# ThiS and the nanobody surface that covers it

A single glutamate, followed directly by an isoleucine and a valine, gives this site its character: a negative charge set among greasy strand residues. The target is ThiS, a bacterial sulfur carrier protein that supplies sulfur for making thiamin. The binder is a nanobody. The structures here are modelled, and each verdict comes from computed scoring of the interface, not from a measured affinity, so whether any design really binds is unknown.

Target sequence: MIALQVNGRRVELAGPTPLIAYLETLGVSPRAVAVEHNGVIIDRSHYEEAELDEGDVVEIVRMVGGG
Starting nanobody: EVQLQASGGGLVQAGGSLRLSCAASRSIENIIFMGWYRQAPGKQRELVASIFRSGSTDYPDSVKGRFAISRDNAENTVYLQMNSLKPEDTAVYYCNTVTNDMDEFWGQGTQVTVSS

This is the structural model for those sequences.
């Protein structure tokens, strides 16, 4: 189990989790979100390389109204 | 309920500047994100500036170097400085905020019209 913060809330995951896989569990399209990972805004082209792990701080926002 | 009001739009000649402001009708707690979007007739709404709680900002290539987002933490107000405006920047500009509970607040937009 790992523990991290997503949008200021504690989240527990079974282990290190690819960002894309995590977004899928939230039911959101990677094209429809903006992500900051540990203080760094991740360019959408790099989402497939990002992984969530113990102690991470992640901010994920939906871009409502945009396609 | 909380509403956001964007203001500062208007008619400006190409090459000109405008500064947009976005204020909430009531205080919003635990904001994690503030953004500016625009929508031109017949186009999808697009994000043109974002600022996260950490202070990190981002812009699409179409406006990078011309637009600057900033905020006043004391007033929960976000600004968009738009320089070197082009006719292609003509749109209704909207602001939003997102809280740690994923509540999203939107309001009325402000029209920006850039003449050639």

Numbering simply counts along each chain, so it differs from the usual antibody schemes.

The glutamate is Glu59 of the target. In the starting model, the binder's Arg53 forms a salt bridge with it, while Phe52 lies against it and against Ala34, Glu36 and Ile41. Ile32, Phe33 and Val98 of the binder cover the target's Val61. Ser54 and Ser56 hydrogen-bond to Glu36, and framework residues Tyr37, Leu47 and Trp106 meet Met63 and Val64.

## CDR2 and CDR3 over the strands

The first step combines three swaps: aspartate 58 to histidine in CDR2, and valine 98 to proline and methionine 102 to isoleucine in CDR3. Together they are predicted to be severely damaging, and the working design stays as it is. Before the change, Asp58 lies on the target's Ile41, Val98 covers Val61, and Met102 lightly touches Asn7, Ile60 and Arg62. None of the new side chains is placed reliably, so the blame cannot be divided.

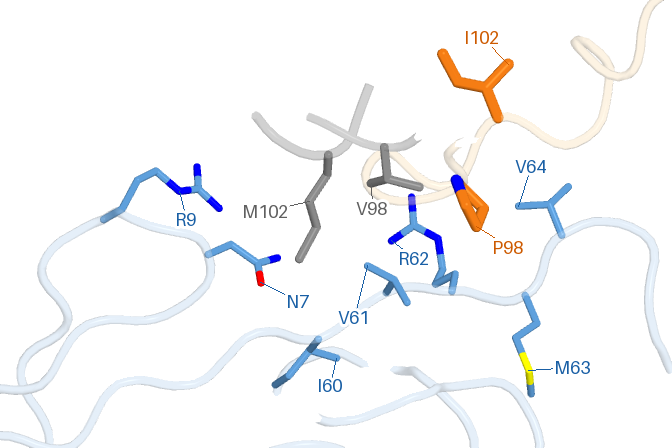
Valine 98 to proline and methionine 102 to isoleucine, laid onto the earlier design's pose, with the old side chains gray, the new ones orange and target residues Asn7, Arg9, Ile60, Val61, Arg62, Met63 and Val64 blue. Only one of the repeated predictions is pictured each time, with dashes for its possible hydrogen bonds; only those that persist from model to model count as bonds in the text.

Next comes serine 56 to alanine, also in CDR2. Predicted binding is essentially unchanged, and the swap is not carried forward. Ser56 hydrogen-bonds to Glu36 and to the backbone of Gly39, and rests on Ile41; Ala56 keeps only the Ile41 contact. The modelled hydrogen bonds therefore seem to contribute little here.

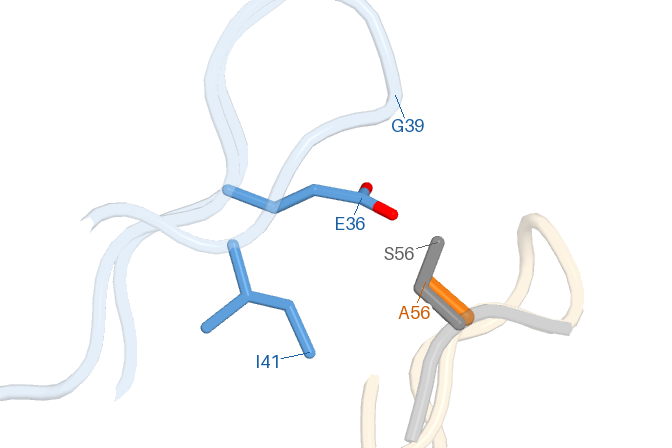
Serine 56 to alanine, with target residues Glu36, Gly39 and Ile41.

Phenylalanine 52 to isoleucine changes the middle of CDR2. Computed binding goes down sharply, so Phe52 stays. Its ring spans Ala34, Glu36, Ile41 and Glu59 of the target, whereas the model cannot settle on a position for Ile52. A likely reason is that isoleucine is greasy too, but smaller and without the flat aromatic face.

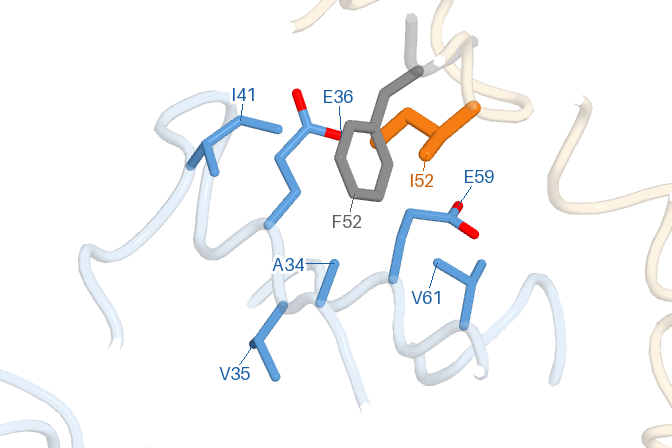
Phenylalanine 52 to isoleucine, with target residues Ala34, Val35, Glu36, Ile41, Glu59 and Val61.

## CDR1 and the tip of CDR3 near Asn7

This step makes three swaps: isoleucine 32 to threonine and phenylalanine 33 to tyrosine in CDR1, with asparagine 100 to serine in CDR3. The set is predicted to weaken binding, and the working design is kept. Ile32 had covered Asn7, Glu59 and Val61 of the target, Phe33 had covered Val61, and Asn100 had only grazed Asn7 and Arg9. The replacements have no dependable placement. Losing greasy surface at position 32 may contribute, but the step does not isolate it.

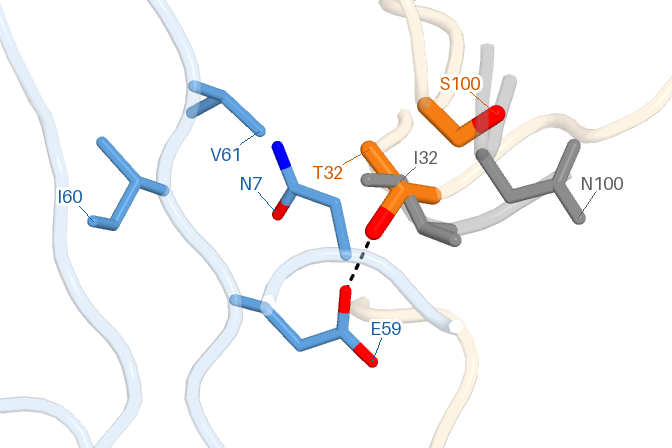
Isoleucine 32 to threonine and asparagine 100 to serine, with target residues Asn7, Glu59, Ile60 and Val61.

Asparagine 100 to glycine is tried alone. It is predicted to strengthen binding, and Gly100 enters the working design. The asparagine had made only slight contact with the target's Asn7 and Arg9, and the glycine still brushes Asn7. Little is lost with the side chain, though the contacts do not explain why the prediction improves.

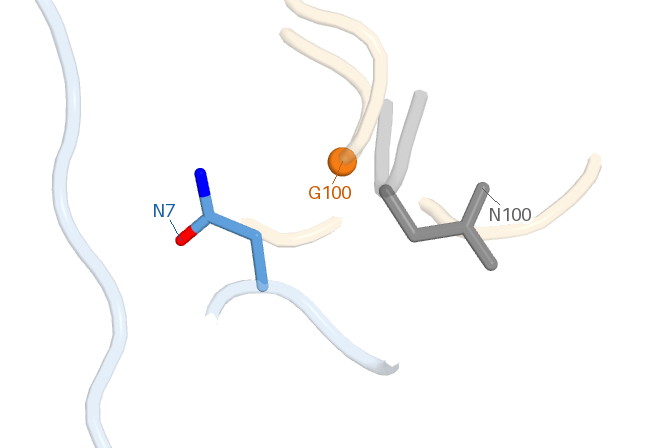
Asparagine 100 to glycine, with target residue Asn7.

Phenylalanine 33 to tyrosine returns, now with glycine 100 to aspartate and methionine 102 to leucine. Predicted binding is reduced, and all three are dropped. Tyr33 still covers Val61, Asp100 gains a fuller contact with Asn7, Leu102 keeps the light touches of Met102, and the binder's Glu104 even gains a salt bridge with the target's Arg62. These contacts do not account for the loss.

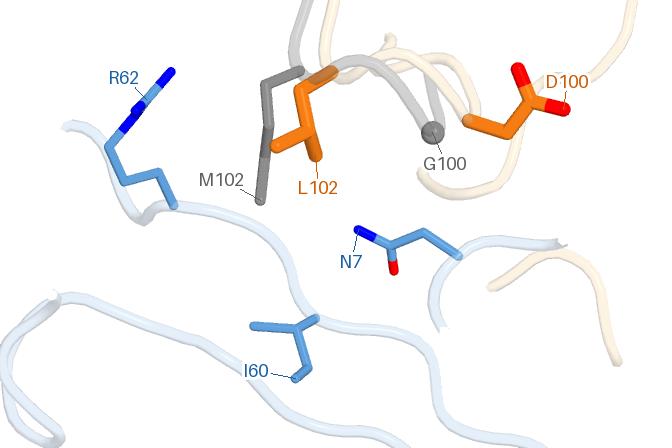
Glycine 100 to aspartate and methionine 102 to leucine, with target residues Asn7, Ile60 and Arg62.

## Around Glu59 and Val61

Arginine 53 to tyrosine alters the CDR2 residue facing Glu59. The swap is predicted to be damaging, so the arginine remains. Arg53 pairs its positive charge with the glutamate; tyrosine is neutral and cannot, and its modelled position is uncertain. The lost charge pairing is the probable cause.

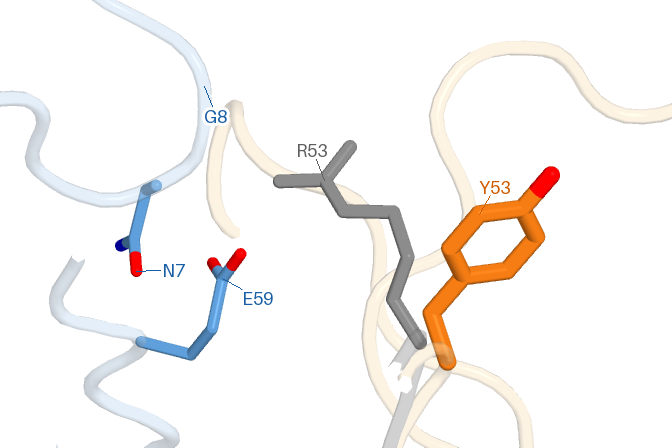
Arginine 53 to tyrosine, with target residues Asn7, Gly8 and Glu59.

Phenylalanine 33 to tryptophan enlarges the CDR1 aromatic. Computed binding goes up, and Trp33 joins the working design. Phe33 reaches only Val61, while Trp33 covers both Val61 and Met63, and the binder's Phe52 also gains contact with Val35. The larger greasy surface probably suits this nonpolar patch.

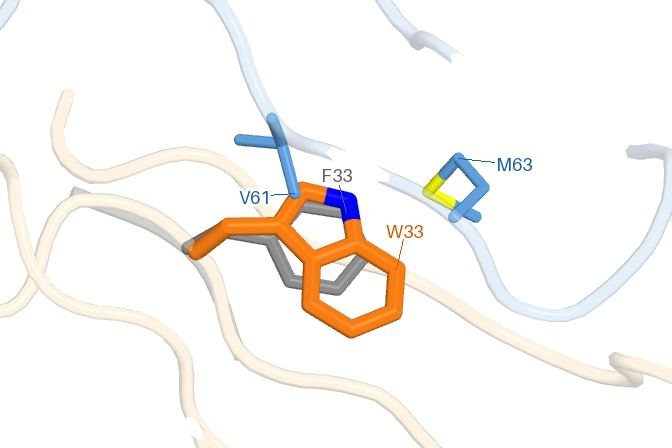
Phenylalanine 33 to tryptophan, with target residues Val61 and Met63.

A combined step follows: threonine 57 to isoleucine in CDR2, with aspartate 101 to serine and methionine 102 to proline in CDR3. As a set they are predicted to be advantageous, and all three are carried forward. Ile57 grazes Ile41 just as Thr57 did. Asp101 gives up a salt bridge with the target's Arg9, and Ser101 makes a backbone hydrogen bond to it instead. Met102 had rested on Ile60, but Pro102 has no lasting contact. Phe52 also loses Val35, and Gly100 a backbone hydrogen bond to Asn7. The contacts do not explain the gain, and no single swap can claim it.

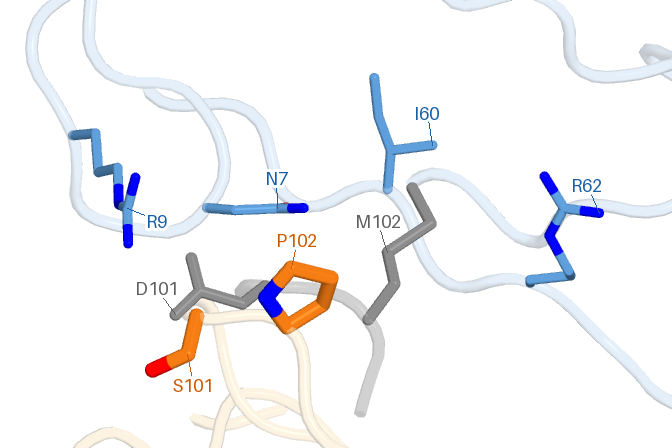
Aspartate 101 to serine and methionine 102 to proline, with target residues Asn7, Arg9, Ile60 and Arg62.

Arginine 53 to glycine tests the same CDR2 position again. Predicted binding is reduced by a large margin, and Arg53 is retained. The salt bridge with Glu59 disappears, and Gly53 finds no steady contact on the target. With no side chain, glycine offers nothing to answer the glutamate's charge, which plausibly explains the drop.

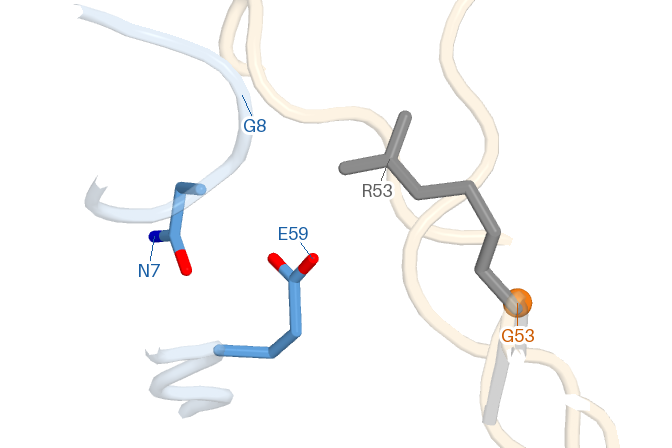
Arginine 53 to glycine, with target residues Asn7, Gly8 and Glu59.

Tryptophan 33 to histidine, phenylalanine 52 to arginine and glutamate 104 to aspartate make up the next step. The trio is predicted to weaken binding greatly, and the working design does not change. Trp33 had covered Val61 and Met63, Phe52 its four target residues, and Glu104 had lightly touched Arg62. The new side chains are not confidently placed. Two aromatic surfaces giving way to more polar ones is a reasonable suspect, though the swaps are not separated.

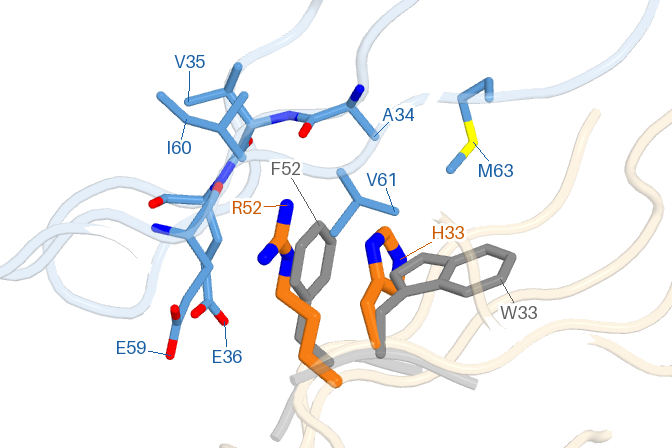
Tryptophan 33 to histidine and phenylalanine 52 to arginine, laid onto the earlier design's pose, with target residues Ala34, Val35, Glu36, Glu59, Ile60, Val61 and Met63.

Isoleucine 32 to leucine is a subtle swap in CDR1. Even so, it is predicted to be strongly damaging, and Ile32 stays. The isoleucine touches Asn7, Glu59 and Val61; the leucine keeps only Asn7. Both side chains are greasy and equal in size, so their different branching is the likely source of the trouble.

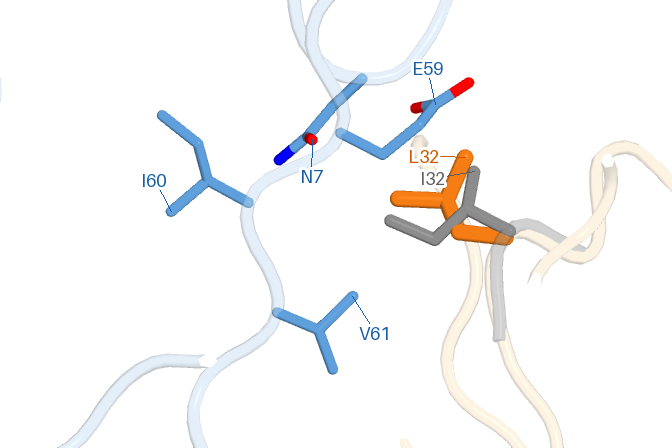
Isoleucine 32 to leucine, with target residues Asn7, Glu59, Ile60 and Val61.

## The CDR2 rim by Glu36 and Ile41

Aspartate 58 to glutamate lengthens an acidic side chain. It is predicted to be tolerated, with no real change in binding, and the working design keeps Asp58. The aspartate only skims Ile41, while the longer glutamate lies against it. The extra contact appears to bring no benefit.

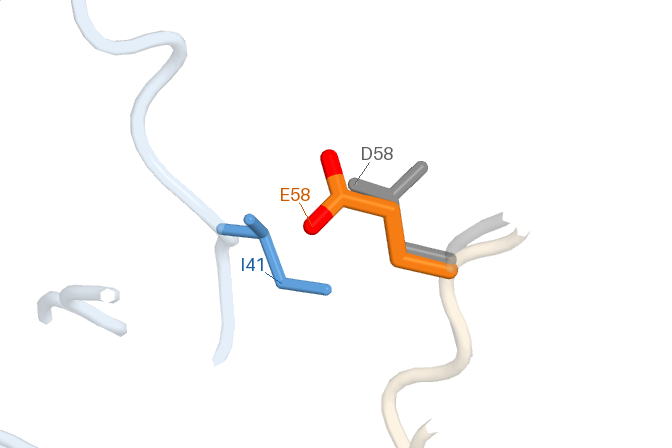
Aspartate 58 to glutamate, with target residue Ile41.

Phenylalanine 52 to serine, isoleucine 57 to valine and glycine 100 to serine are made together. Computed binding goes down heavily, and none is kept. Phe52 loses its broad contact with Ala34, Glu36, Ile41 and Glu59, while positions 57 and 100 had made only light ones. No replacement has a trustworthy position. The small, polar Ser52 may well matter most, but this step cannot prove it.

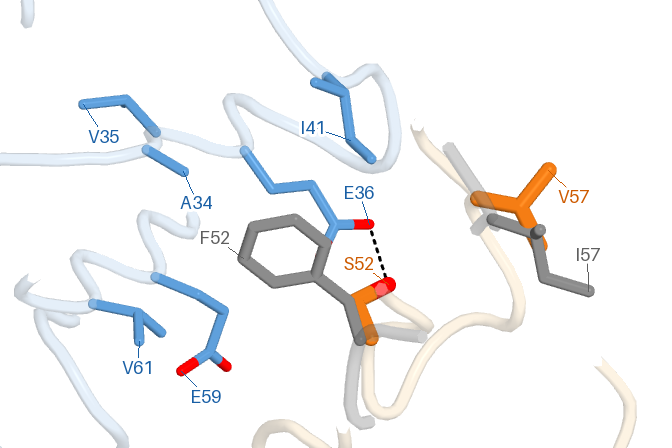
Phenylalanine 52 to serine and isoleucine 57 to valine, with target residues Ala34, Val35, Glu36, Ile41, Glu59 and Val61.

Serine 56 to leucine puts a bulky side chain at the rim. The swap is predicted to be very damaging, and Ser56 remains. Leu56 loses the hydrogen bonds to Glu36 and Gly39 yet spreads over Glu36, Gly39, Val40 and Ile41, and Ser101's backbone hydrogen bond to Arg9 disappears. Since alanine gave up the same Ser56 bonds at no predicted cost, leucine's size is the likelier problem.

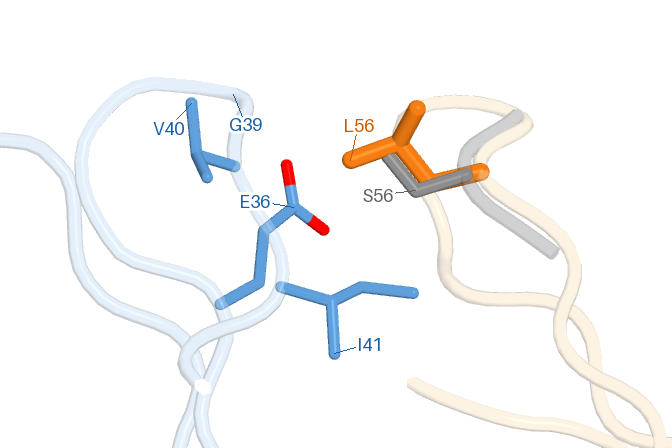
Serine 56 to leucine, with target residues Glu36, Gly39, Val40 and Ile41.

Arginine 53 to histidine, serine 56 to aspartate and glycine 100 to valine form another trio. Predicted binding is much reduced, and the working design stands. The Arg53 salt bridge and the Ser56 hydrogen bonds are no longer reliably modelled, nor is Gly100's light touch on Asn7 and Arg9. An acidic Asp56 near Glu36 would tend to repel it, but the three effects remain tangled.

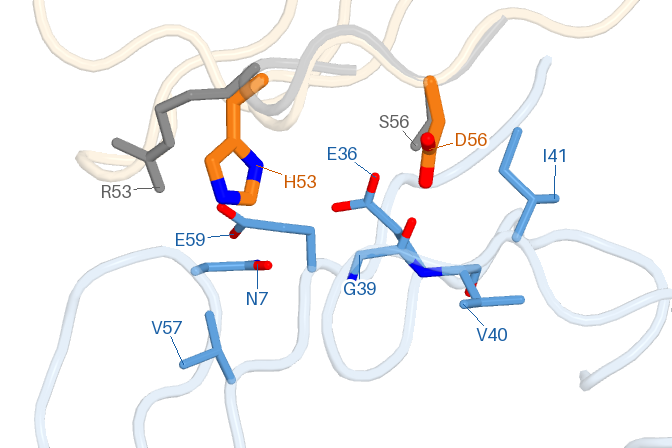
Arginine 53 to histidine and serine 56 to aspartate, laid onto the earlier design's pose, with target residues Asn7, Glu36, Gly39, Val40, Ile41, Val57 and Glu59.

Serine 54 to tyrosine replaces a small CDR2 residue with a large aromatic. This is predicted to weaken binding badly, so the serine is kept. Ser54's hydrogen bond to Glu36 gives way to contact between Tyr54 and the target's Val57. Phe52 gains Val35 and Val61, and Gln44 gains Gly66, yet these do not compensate. Tyrosine's bulk is a plausible reason.

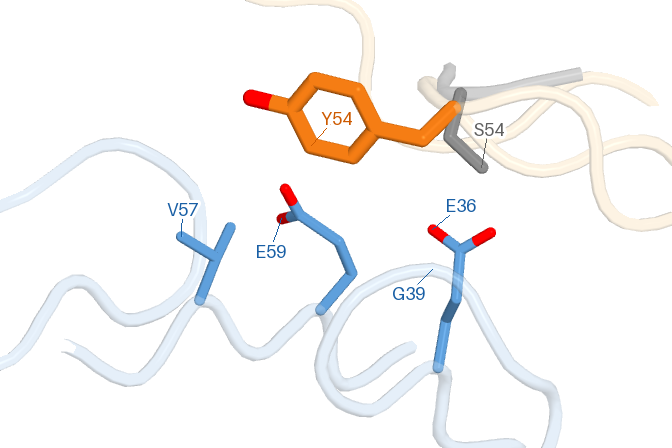
Serine 54 to tyrosine, with target residues Glu36, Gly39, Val57 and Glu59.

Serine 56 to threonine, isoleucine 57 to leucine and glycine 100 to serine come as a set. They are predicted to be damaging together, and the working design is unaltered. Thr56 preserves every contact of Ser56, Leu57 still grazes Ile41, Ser100 gains a backbone hydrogen bond to Arg9, and Asp58 settles on Ile41. Only Phe52's contact with Ala34 is lost, which hardly explains the result.

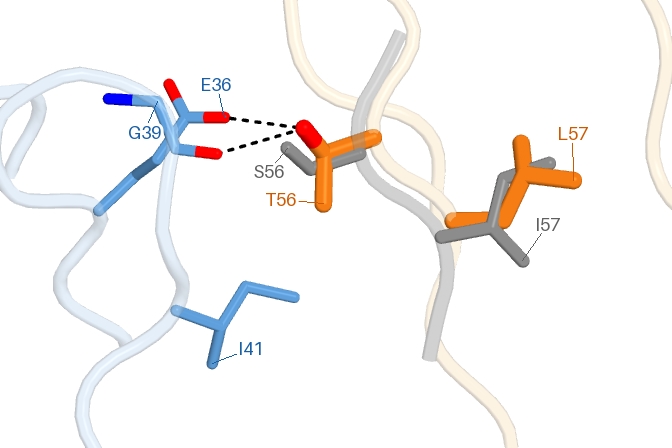
Serine 56 to threonine and isoleucine 57 to leucine, with target residues Glu36, Gly39 and Ile41.

Isoleucine 57 to glutamate places a charge at the rim. Predicted binding is reduced, and Ile57 stays. Both side chains only skim Ile41, so the contact list barely changes; a charged group beside a greasy residue is the simplest explanation.

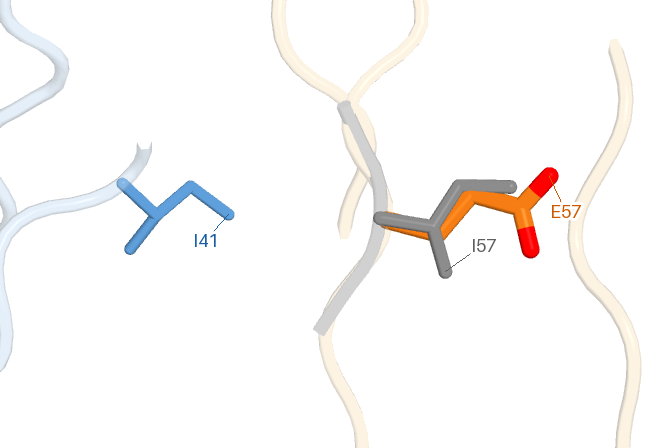
Isoleucine 57 to glutamate, with target residue Ile41.

## The complete interface

The best design is therefore the one carrying Trp33, Ile57, Gly100, Ser101 and Pro102. It is predicted to bind far better than the starting nanobody, though the modelled interface earns only moderate confidence.

Final nanobody: EVQLQASGGGLVQAGGSLRLSCAASRSIENIIWMGWYRQAPGKQRELVASIFRSGSIDYPDSVKGRFAISRDNAENTVYLQMNSLKPEDTAVYYCNTVTGSPDEFWGQGTQVTVSS

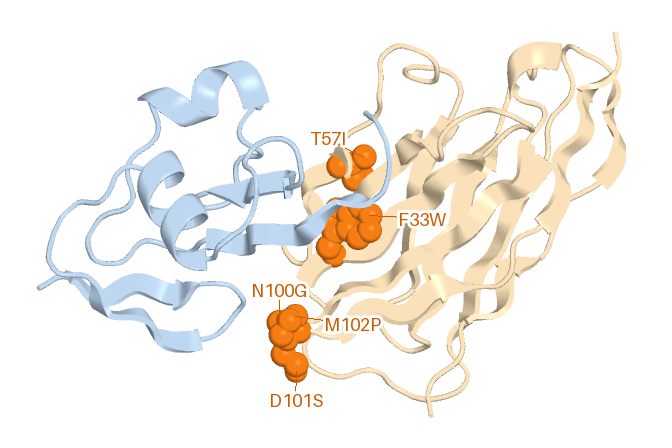
The whole final complex, with the target pale blue, the binder pale orange and the side chains that differ from the start shown as orange spheres.

## What this target wants from a binder

The predictions favor a greasy, aromatic center with one well-placed positive charge. Position 52 calls for phenylalanine, since isoleucine alone costs a great deal and both steps with polar replacements fail. Position 33 favors tryptophan over phenylalanine, to cover Val61 and Met63. Position 32 favors isoleucine specifically, as even leucine is costly.

Arginine at 53 answers Glu59, and neither tyrosine nor glycine replaces it. At the rim, position 54 favors serine over tyrosine, and position 56 favors something small: alanine is tolerated, leucine is not. Position 57 is better greasy than acidic, while aspartate and glutamate are interchangeable at 58.

In CDR3, glycine at 100 is favored over asparagine; aspartate, serine and valine there appear only in losing combinations. Val98 covers Val61 and is best left alone, although proline was tried there only alongside other swaps. Ser101 and Pro102 arrived together with Ile57, so their separate merits remain open. The main things to avoid are polar groups over the greasy strands, bulk beside Glu36, and the loss of the positive charge facing Glu59.